Q: The target is a DUF6299 domain-containing protein, possibly just one domain of it: MSSRPALATAAGATLLLLAAGPAAPAEPYETVSVDPTGRVAADGAVTLSGTYRCTGGTGPVFVSSSVGQGSPTVKHGIGGTRAVCDGMDHRWENTGKPTPGHLKPGAARGEATLMELRPEGGLPLPRFHAAQQQDITLTEG

The starting nanobody, numbered sequentially like the target, is: QVQLVESGGALVQPGGSLRLSCAASGFTIWNAAVRWYRQAPGKEREWVAGMIPSLSIISYEDSVKGRFTISRDDARNTVYLQMNSLKPEDTAVYYCNVYGRGEYWGQGTQVTVSS

A model of the two together, with the target as the first chain:
Amino acid sequence: MSSRPALATAAGATLLLLAAGPAAPAEPYETVSVDPTGRVAADGAVTLSGTYRCTGGTGPVFVSSSVGQGSPTVKHGIGGTRAVCDGMDHRWENTGKPTPGHLKPGAARGEATLMELRPEGGLPLPRFHAAQQQDITLTEG
Amino acid sequence: QVQLVESGGALVQPGGSLRLSCAASGFTIWNAAVRWYRQAPGKEREWVAGMIPSLSIISYEDSVKGRFTISRDDARNTVYLQMNSLKPEDTAVYYCNVYGRGEYWGQGTQVTVSS
Repeated sequence: MSSRPALATAAGATLLLLAAGPAAPAEPYETVSVDPTGRVAADGAVTLSGTYRCTGGTGPVFVSSSVGQGSPTVKHGIGGTRAVCDGMDHRWENTGKPTPGHLKPGAARGEATLMELRPEGGLPLPRFHAAQQQDITLTEG
Repeated sequence: QVQLVESGGALVQPGGSLRLSCAASGFTIWNAAVRWYRQAPGKEREWVAGMIPSLSIISYEDSVKGRFTISRDDARNTVYLQMNSLKPEDTAVYYCNVYGRGEYWGQGTQVTVSS
């Protein structure tokens, strides 16, 4: 599917021969989403979930997530889970336990990121494949 | 815009301790590699320690393992380097670095270890 306009002129009725090519099929877009509902348990554990799609890279890929309430600049990390980057849609679920007392049931802002770790000496370097921020609701459970 | 502000550098005797801080704004450290580098006079900048918070990855350069500890405070968007058992060889300007959607450096904080 390439973007190939093959427009003719002339002789009017001429066909557009070219249905030869629609726009080239895009490579599967890499994407990550956060479900609109997350959970906060009585012990303070938070679970976020969503969907993702990625294609392979040179290193392992992870879905990392975070959540915040109140100040837009404060975020709490909610874990990271190894992704399967085969070009197909998958679900992710991360559970983490941020600083006690900082998250409650109610409105929140979630974030998820597809992060590849590139091989390096010392600390592996991240490369981002996709990210989403989403207004969500934390429910008790 | 991203800003990184290091603090905590000081003059200290051998065997002493310091805690460096790197406060980040305009960027959430959870989704980045946060690294400490140092540069002694006349030497190249060298990596010291780093973390990727979202993956619970922490790593240290060999000469500081067991003496330095990297940690973070998500509510303050700040990373720390606790430096114990300091040696004269640790004398350097220490830089905070964030690697993520871009690479950013702080201005550095001077640590001097001398008897």

A: Every structure and binding change here comes from prediction rather than measurement.

Q: Would swapping the binder's Ala33 to Gln and Arg101 to His disrupt binding?

A: Yes, predicted binding weakens. In CDR1, Ala33 rests against the target's Pro126, while Arg101 in CDR3 only grazes the target. The mutant has no reliable pose. Polar glutamine may suit the proline poorly, but neither swap is isolated.

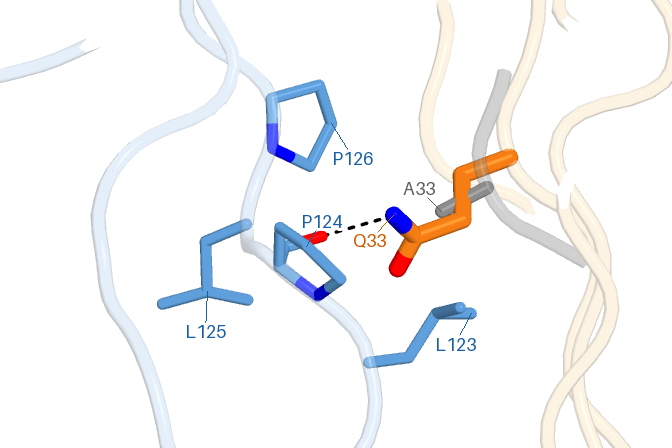
Ala33 to Gln near target residues Leu123 to Pro126, with the old side chain gray, the new one orange and the target blue. In every panel, a dashed line is a polar contact in that particular model; the discussion ignores those that don't recur across predictions.

Q: Does binding survive Tyr99 to Trp intact?

A: No, it is predicted to weaken. Tyr99 in CDR3 lies against the target's Leu125 and Pro126. Tryptophan leaves the pose uncertain, perhaps because its double ring is too bulky there.

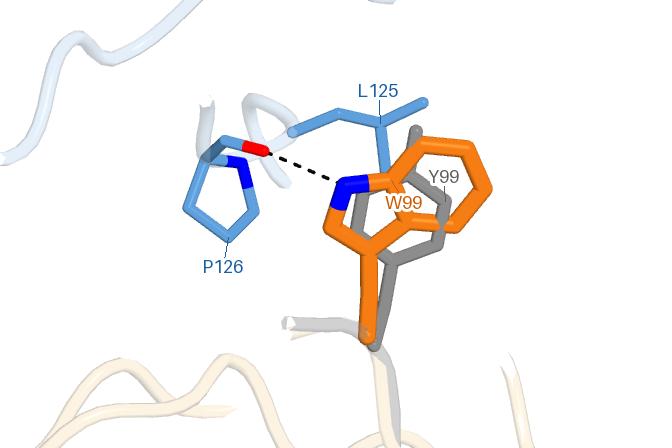
Tyr99 to Trp beside the target's Leu125 and Pro126.

Q: Do Ser54 to Ala, Tyr99 to His and Arg101 to Tyr compromise binding relative to the baseline?

A: No, they are a predicted improvement and become the baseline. Position 54 in CDR2 stays marginal, and His99 keeps the target's Leu125 but leaves Pro126. Tyr101 settles against the target's Phe128, which arginine only brushed. That aromatic pairing may help, though the swaps share the credit.

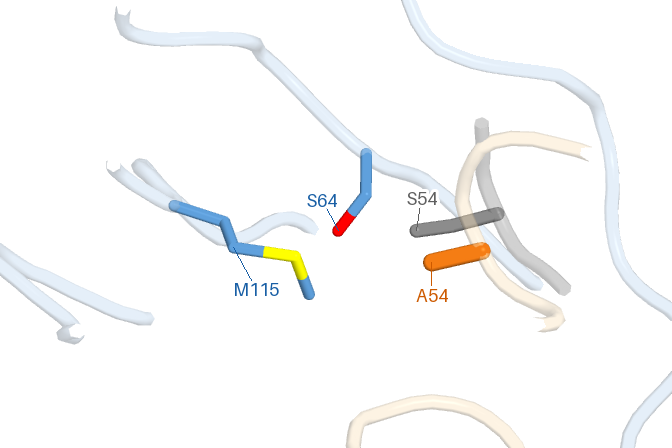
Ser54 to Ala near the target's Ser64 and Met115.

Q: Would Gly50 to Leu, Met51 to Asn and His99 to Val disrupt binding?

A: Yes, severely in the prediction. Gly50 and Met51 in CDR2 only skim the target's Leu123, while His99 leans on its Leu125. No dependable pose emerges. Removing the ring at 99 or disturbing the base of CDR2 could each be responsible.

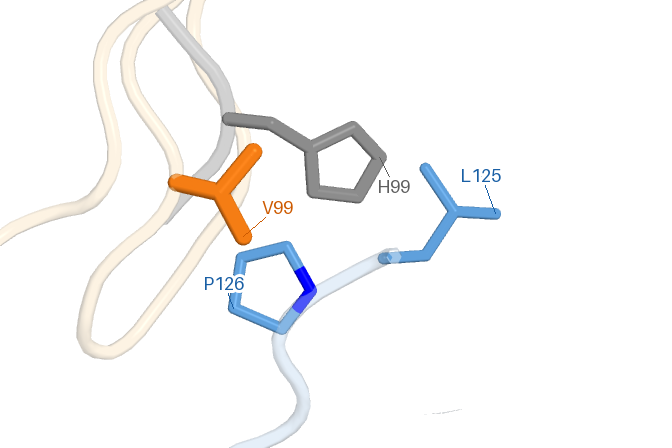
His99 to Val beside the target's Leu125 and Pro126.

Q: Does binding survive Trp30 to Tyr and Ala54 to Ser intact?

A: No, modelled binding weakens. In CDR1, Tyr30 keeps tryptophan's contact with the target's Gly77 and adds a hydrogen bond to its Gly79 backbone, while Ser54 meets its Ser64. The binder's Thr28 and Asn31 also gain hydrogen bonds, but Asn31 and Tyr101 both lose the target's Phe128. That packing may be worth more than the new bonds.

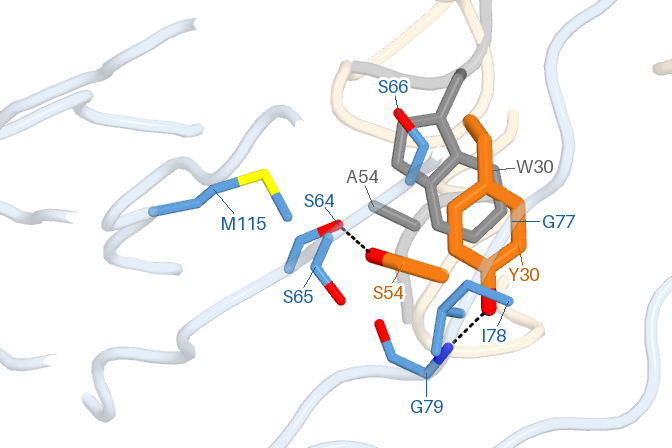
Trp30 to Tyr and Ala54 to Ser near the target's Ser64, Gly77 and Gly79.

Q: Does Pro53 to Ile compromise binding relative to the baseline?

A: No, it is a large predicted improvement and carries forward. Neither residue at this CDR2 position holds a steady target contact. Elsewhere, the binder's Trp30 trades the target's Gly77 for Ser64 and Lys75, and the binder's Thr28 reaches the target's Thr73. Removing proline's backbone constraint may let the loops seat better.

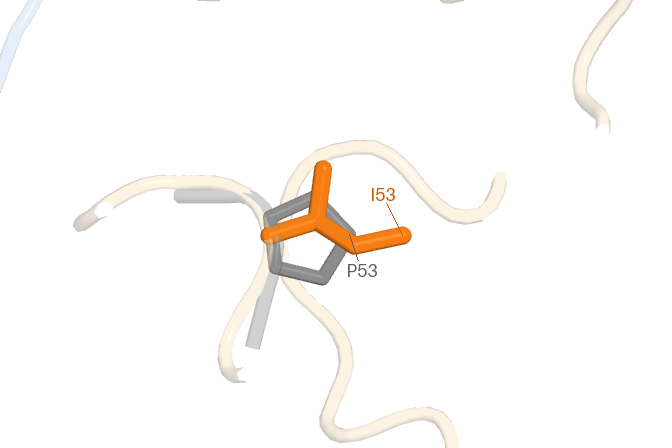
Pro53 to Ile, with no target residue close enough to draw.

Q: Would Asn31 to Arg and Ile57 to Thr disrupt binding?

A: Yes, predicted binding falls sharply. Asn31 in CDR1 sits against the target's Phe128, and Ile57 in CDR2 grazes its Leu117 and Leu123. The mutant cannot be placed with confidence. Long, charged arginine might crowd the interface, but this pair cannot separate the causes.

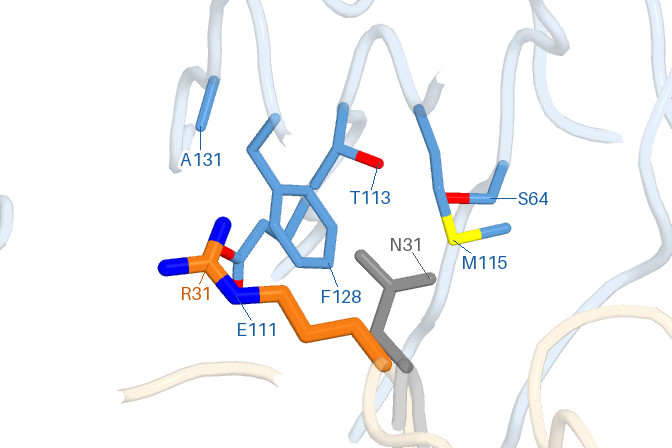
Asn31 to Arg near the target's Ser64, Glu111 and Phe128.

Q: Does binding survive Thr28 to Asn, Gly100 to Pro and Tyr101 to Phe intact?

A: Yes, it is predicted to be about the same, and the baseline stays. Asn28 in CDR1 keeps the target's Lys75 and replaces packing on its Thr73 with a backbone hydrogen bond. Phe101 lets go of the target's Phe128, but Pro100 takes over, and the binder's His99 gains the target's Pro126. The exchanges may cancel out.

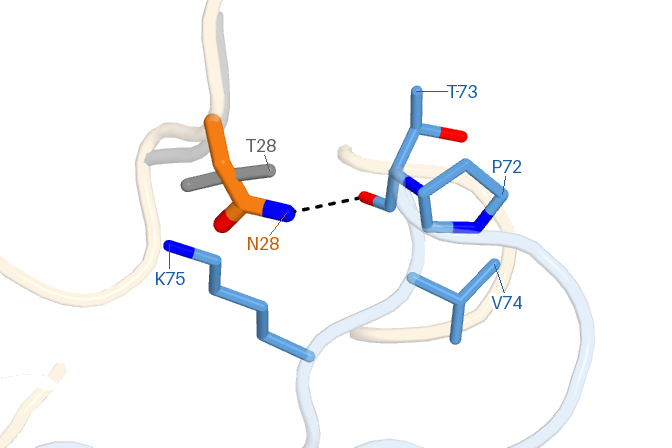
Thr28 to Asn beside the target's Thr73 and Lys75.

Q: Do Ala33 to Val and Ile58 to Thr compromise binding relative to the baseline?

A: No, predicted binding improves, and both are kept. Val33 rests on the target's Pro126 as alanine did, plausibly filling the space better, while position 58 in CDR2 has no steady contact either way. The binder's Trp30, Ile52 and Asp73 gain the target's Gly77, Pro124 and Pro100 respectively, as contacts with its Thr73, Gly122 and Met115 fade. Neither swap can be credited alone.

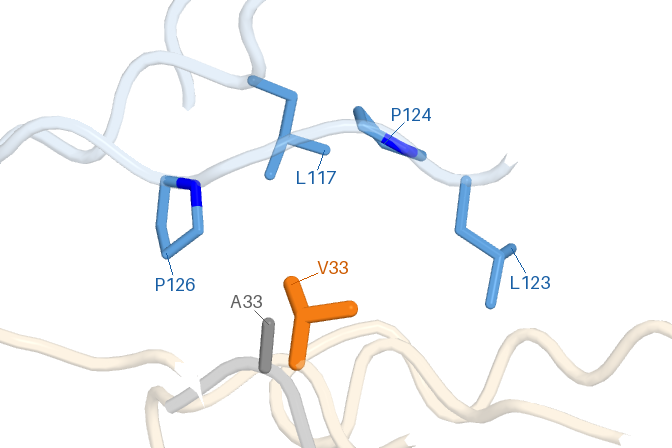
Ala33 to Val near the target's Leu117, Leu123, Pro124 and Pro126.

Q: Would Asn31 to Tyr and Val34 to Phe disrupt binding?

A: Yes, the predicted loss is large. Asn31 lies against the target's Phe128, and Val34 scarcely reaches its Leu123. With two bulky rings added to CDR1, no trustworthy pose remains, possibly from crowding at the interface or within the nanobody.

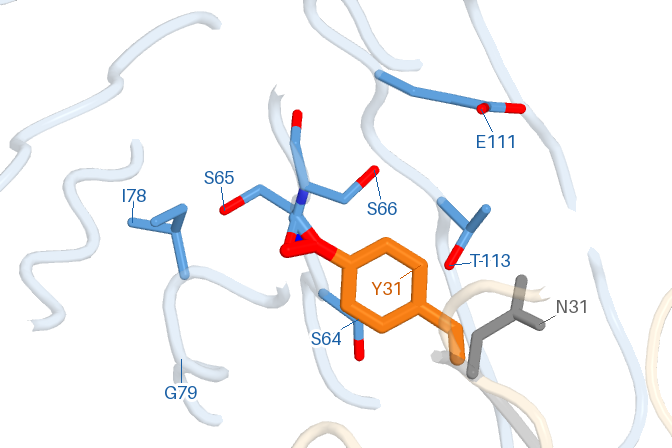
Asn31 to Tyr near the target's Ser64, Ser65, Ser66 and Glu111.

Q: Does binding survive Leu55 to Trp and Gly100 to Phe intact?

A: No, it weakens greatly in the prediction. Leu55 in CDR2 touches the target's Phe62 and Gly80, and tryptophan extends that to Gly79, Met115 and Leu117. Phe100 presses on the target's Phe128, which glycine only skimmed. Yet the binder's Trp30, Ile52 and Asp73 lose contacts, so the added bulk may push the rest out of place.

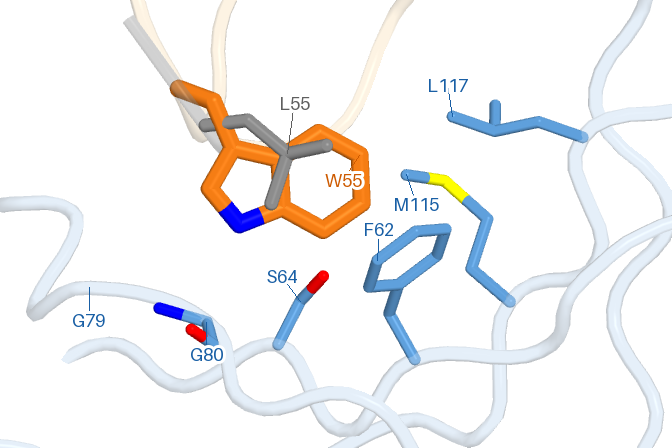
Leu55 to Trp among the target's Phe62, Gly79, Gly80, Met115 and Leu117.

Q: Does Leu55 to Gln compromise binding relative to the baseline?

A: Yes, the predicted cost is heavy. Glutamine keeps the target's Phe62 and hydrogen-bonds to its Ser64 but loses Gly80, and the binder's Trp30 slips off the target's Gly77. This largely nonpolar patch seems to prefer leucine's shape and greasiness to a hydrogen bond.

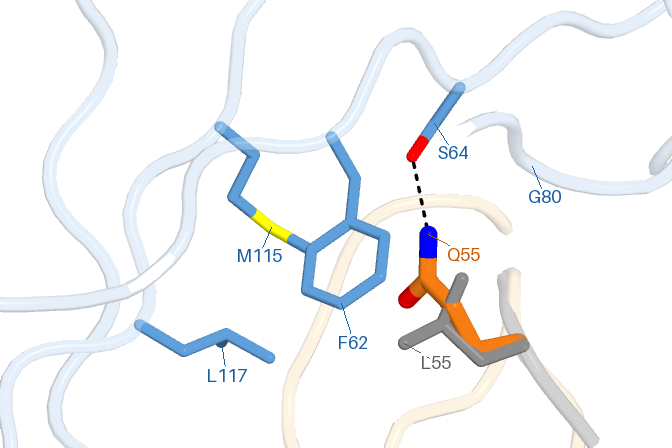
Leu55 to Gln near the target's Phe62, Ser64 and Gly80.

Q: Would Asn31 to Thr, Arg35 to Gln and Tyr101 to Asn disrupt binding?

A: Yes, modelled binding drops steeply. Asn31 and Tyr101 both touch the target's Phe128, and Arg35 hydrogen-bonds to the backbone of its Leu123 and Pro124. The pose becomes uncertain. Shorter glutamine may not reach that backbone, and Asn101 offers no ring, but the blame cannot be divided.

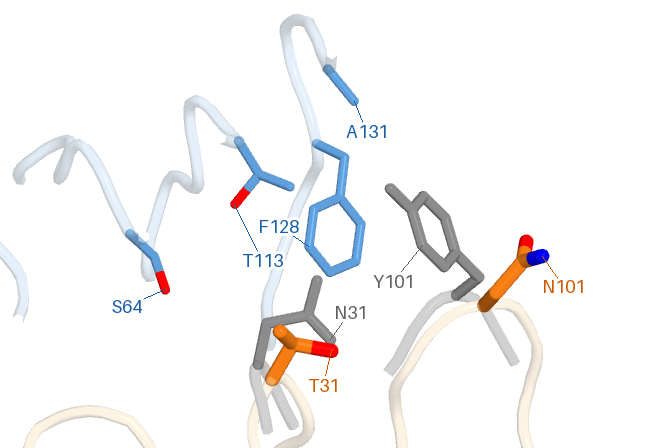
Asn31 to Thr and Tyr101 to Asn near the target's Ser64, Thr113 and Phe128.

Q: Does binding survive Gly50 to Ser intact?

A: Yes, predicted binding is essentially unchanged, and the baseline keeps glycine. Serine gives up a faint contact with the target's Leu123, and the binder's Arg35 loses its hydrogen bond to that residue. A small side chain appears tolerable here.

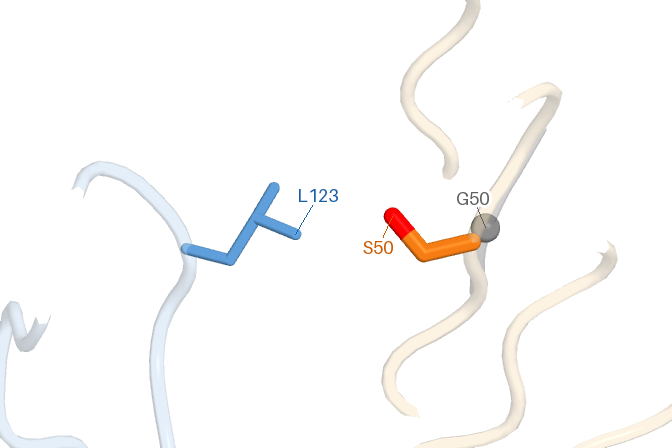
Gly50 to Ser beside the target's Leu123.

Q: Does Asn31 to Arg, on its own, compromise binding relative to the baseline?

A: Yes, predicted binding is much weaker. Arginine keeps the target's Phe128 and adds a salt bridge to its Glu111, while the binder's Trp30 loses the target's Gly77. These contacts hardly explain so large a drop, though a salt bridge need not repay the cost of burying charge.

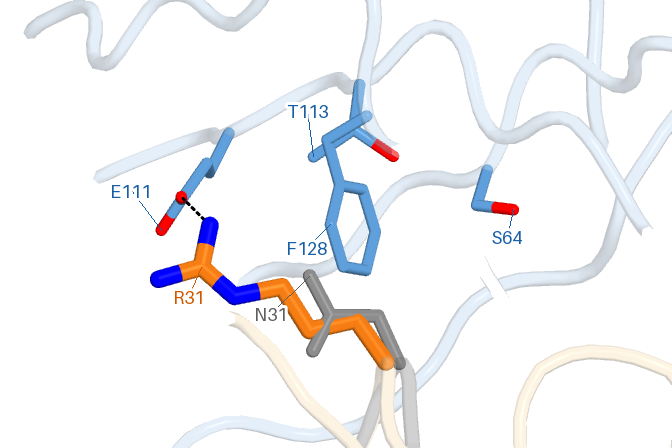
Asn31 to Arg near the target's Glu111 and Phe128.

Q: Which design comes out best?

A: The one carrying Ala33 to Val, Pro53 to Ile, Ser54 to Ala, Ile58 to Thr, Tyr99 to His and Arg101 to Tyr. Its interface is confidently modelled, and its predicted binding is far better than at the start.

Its sequence is: QVQLVESGGALVQPGGSLRLSCAASGFTIWNAVVRWYRQAPGKEREWVAGMIIALSITSYEDSVKGRFTISRDDARNTVYLQMNSLKPEDTAVYYCNVHGYGEYWGQGTQVTVSS

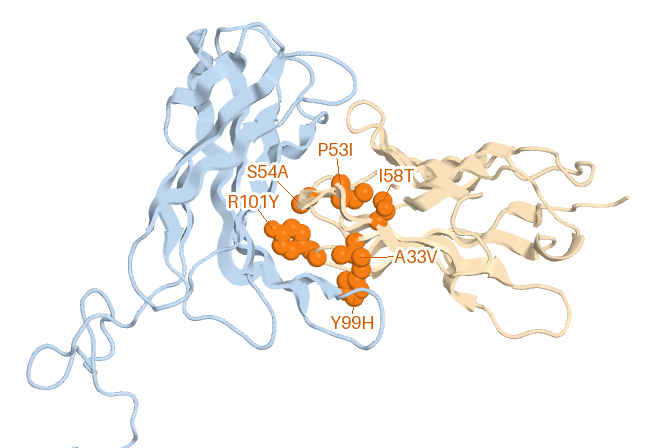
The final complex, with the target pale blue, the binder pale orange and changed side chains as orange spheres.

Q: What does this target want from a binder?

A: The predictions favor close, moderately sized packing on the target's Leu123 to Pro126 loop and strand region: compact, nonpolar Val33 and His99 against Pro126, Ile52 against Pro124, framework Trp47 against Leu123, and long Arg35 bonding to the backbone. The target's Phe128 is met by Asn31 and a CDR3 ring such as Tyr101.

Along the target's strands, they favor broad, aromatic Trp30 over Ser64 to Ser66 and Gly77, and hydrophobic Leu55 against Phe62. The binder's Thr28, Asp73 and Asp74 add contacts with the target's Lys75, Pro100 and His76. Away from the contact surface, isoleucine is strongly preferred to proline at binder position 53.

They disfavor arginine at 31, glutamine at 55 and tryptophan at 99 in the binder. Other replacements for Asn31, and extra bulk at 34, 50 or 55, fare poorly too, but only appear alongside other swaps. An added hydrogen bond or salt bridge does not by itself improve predicted binding.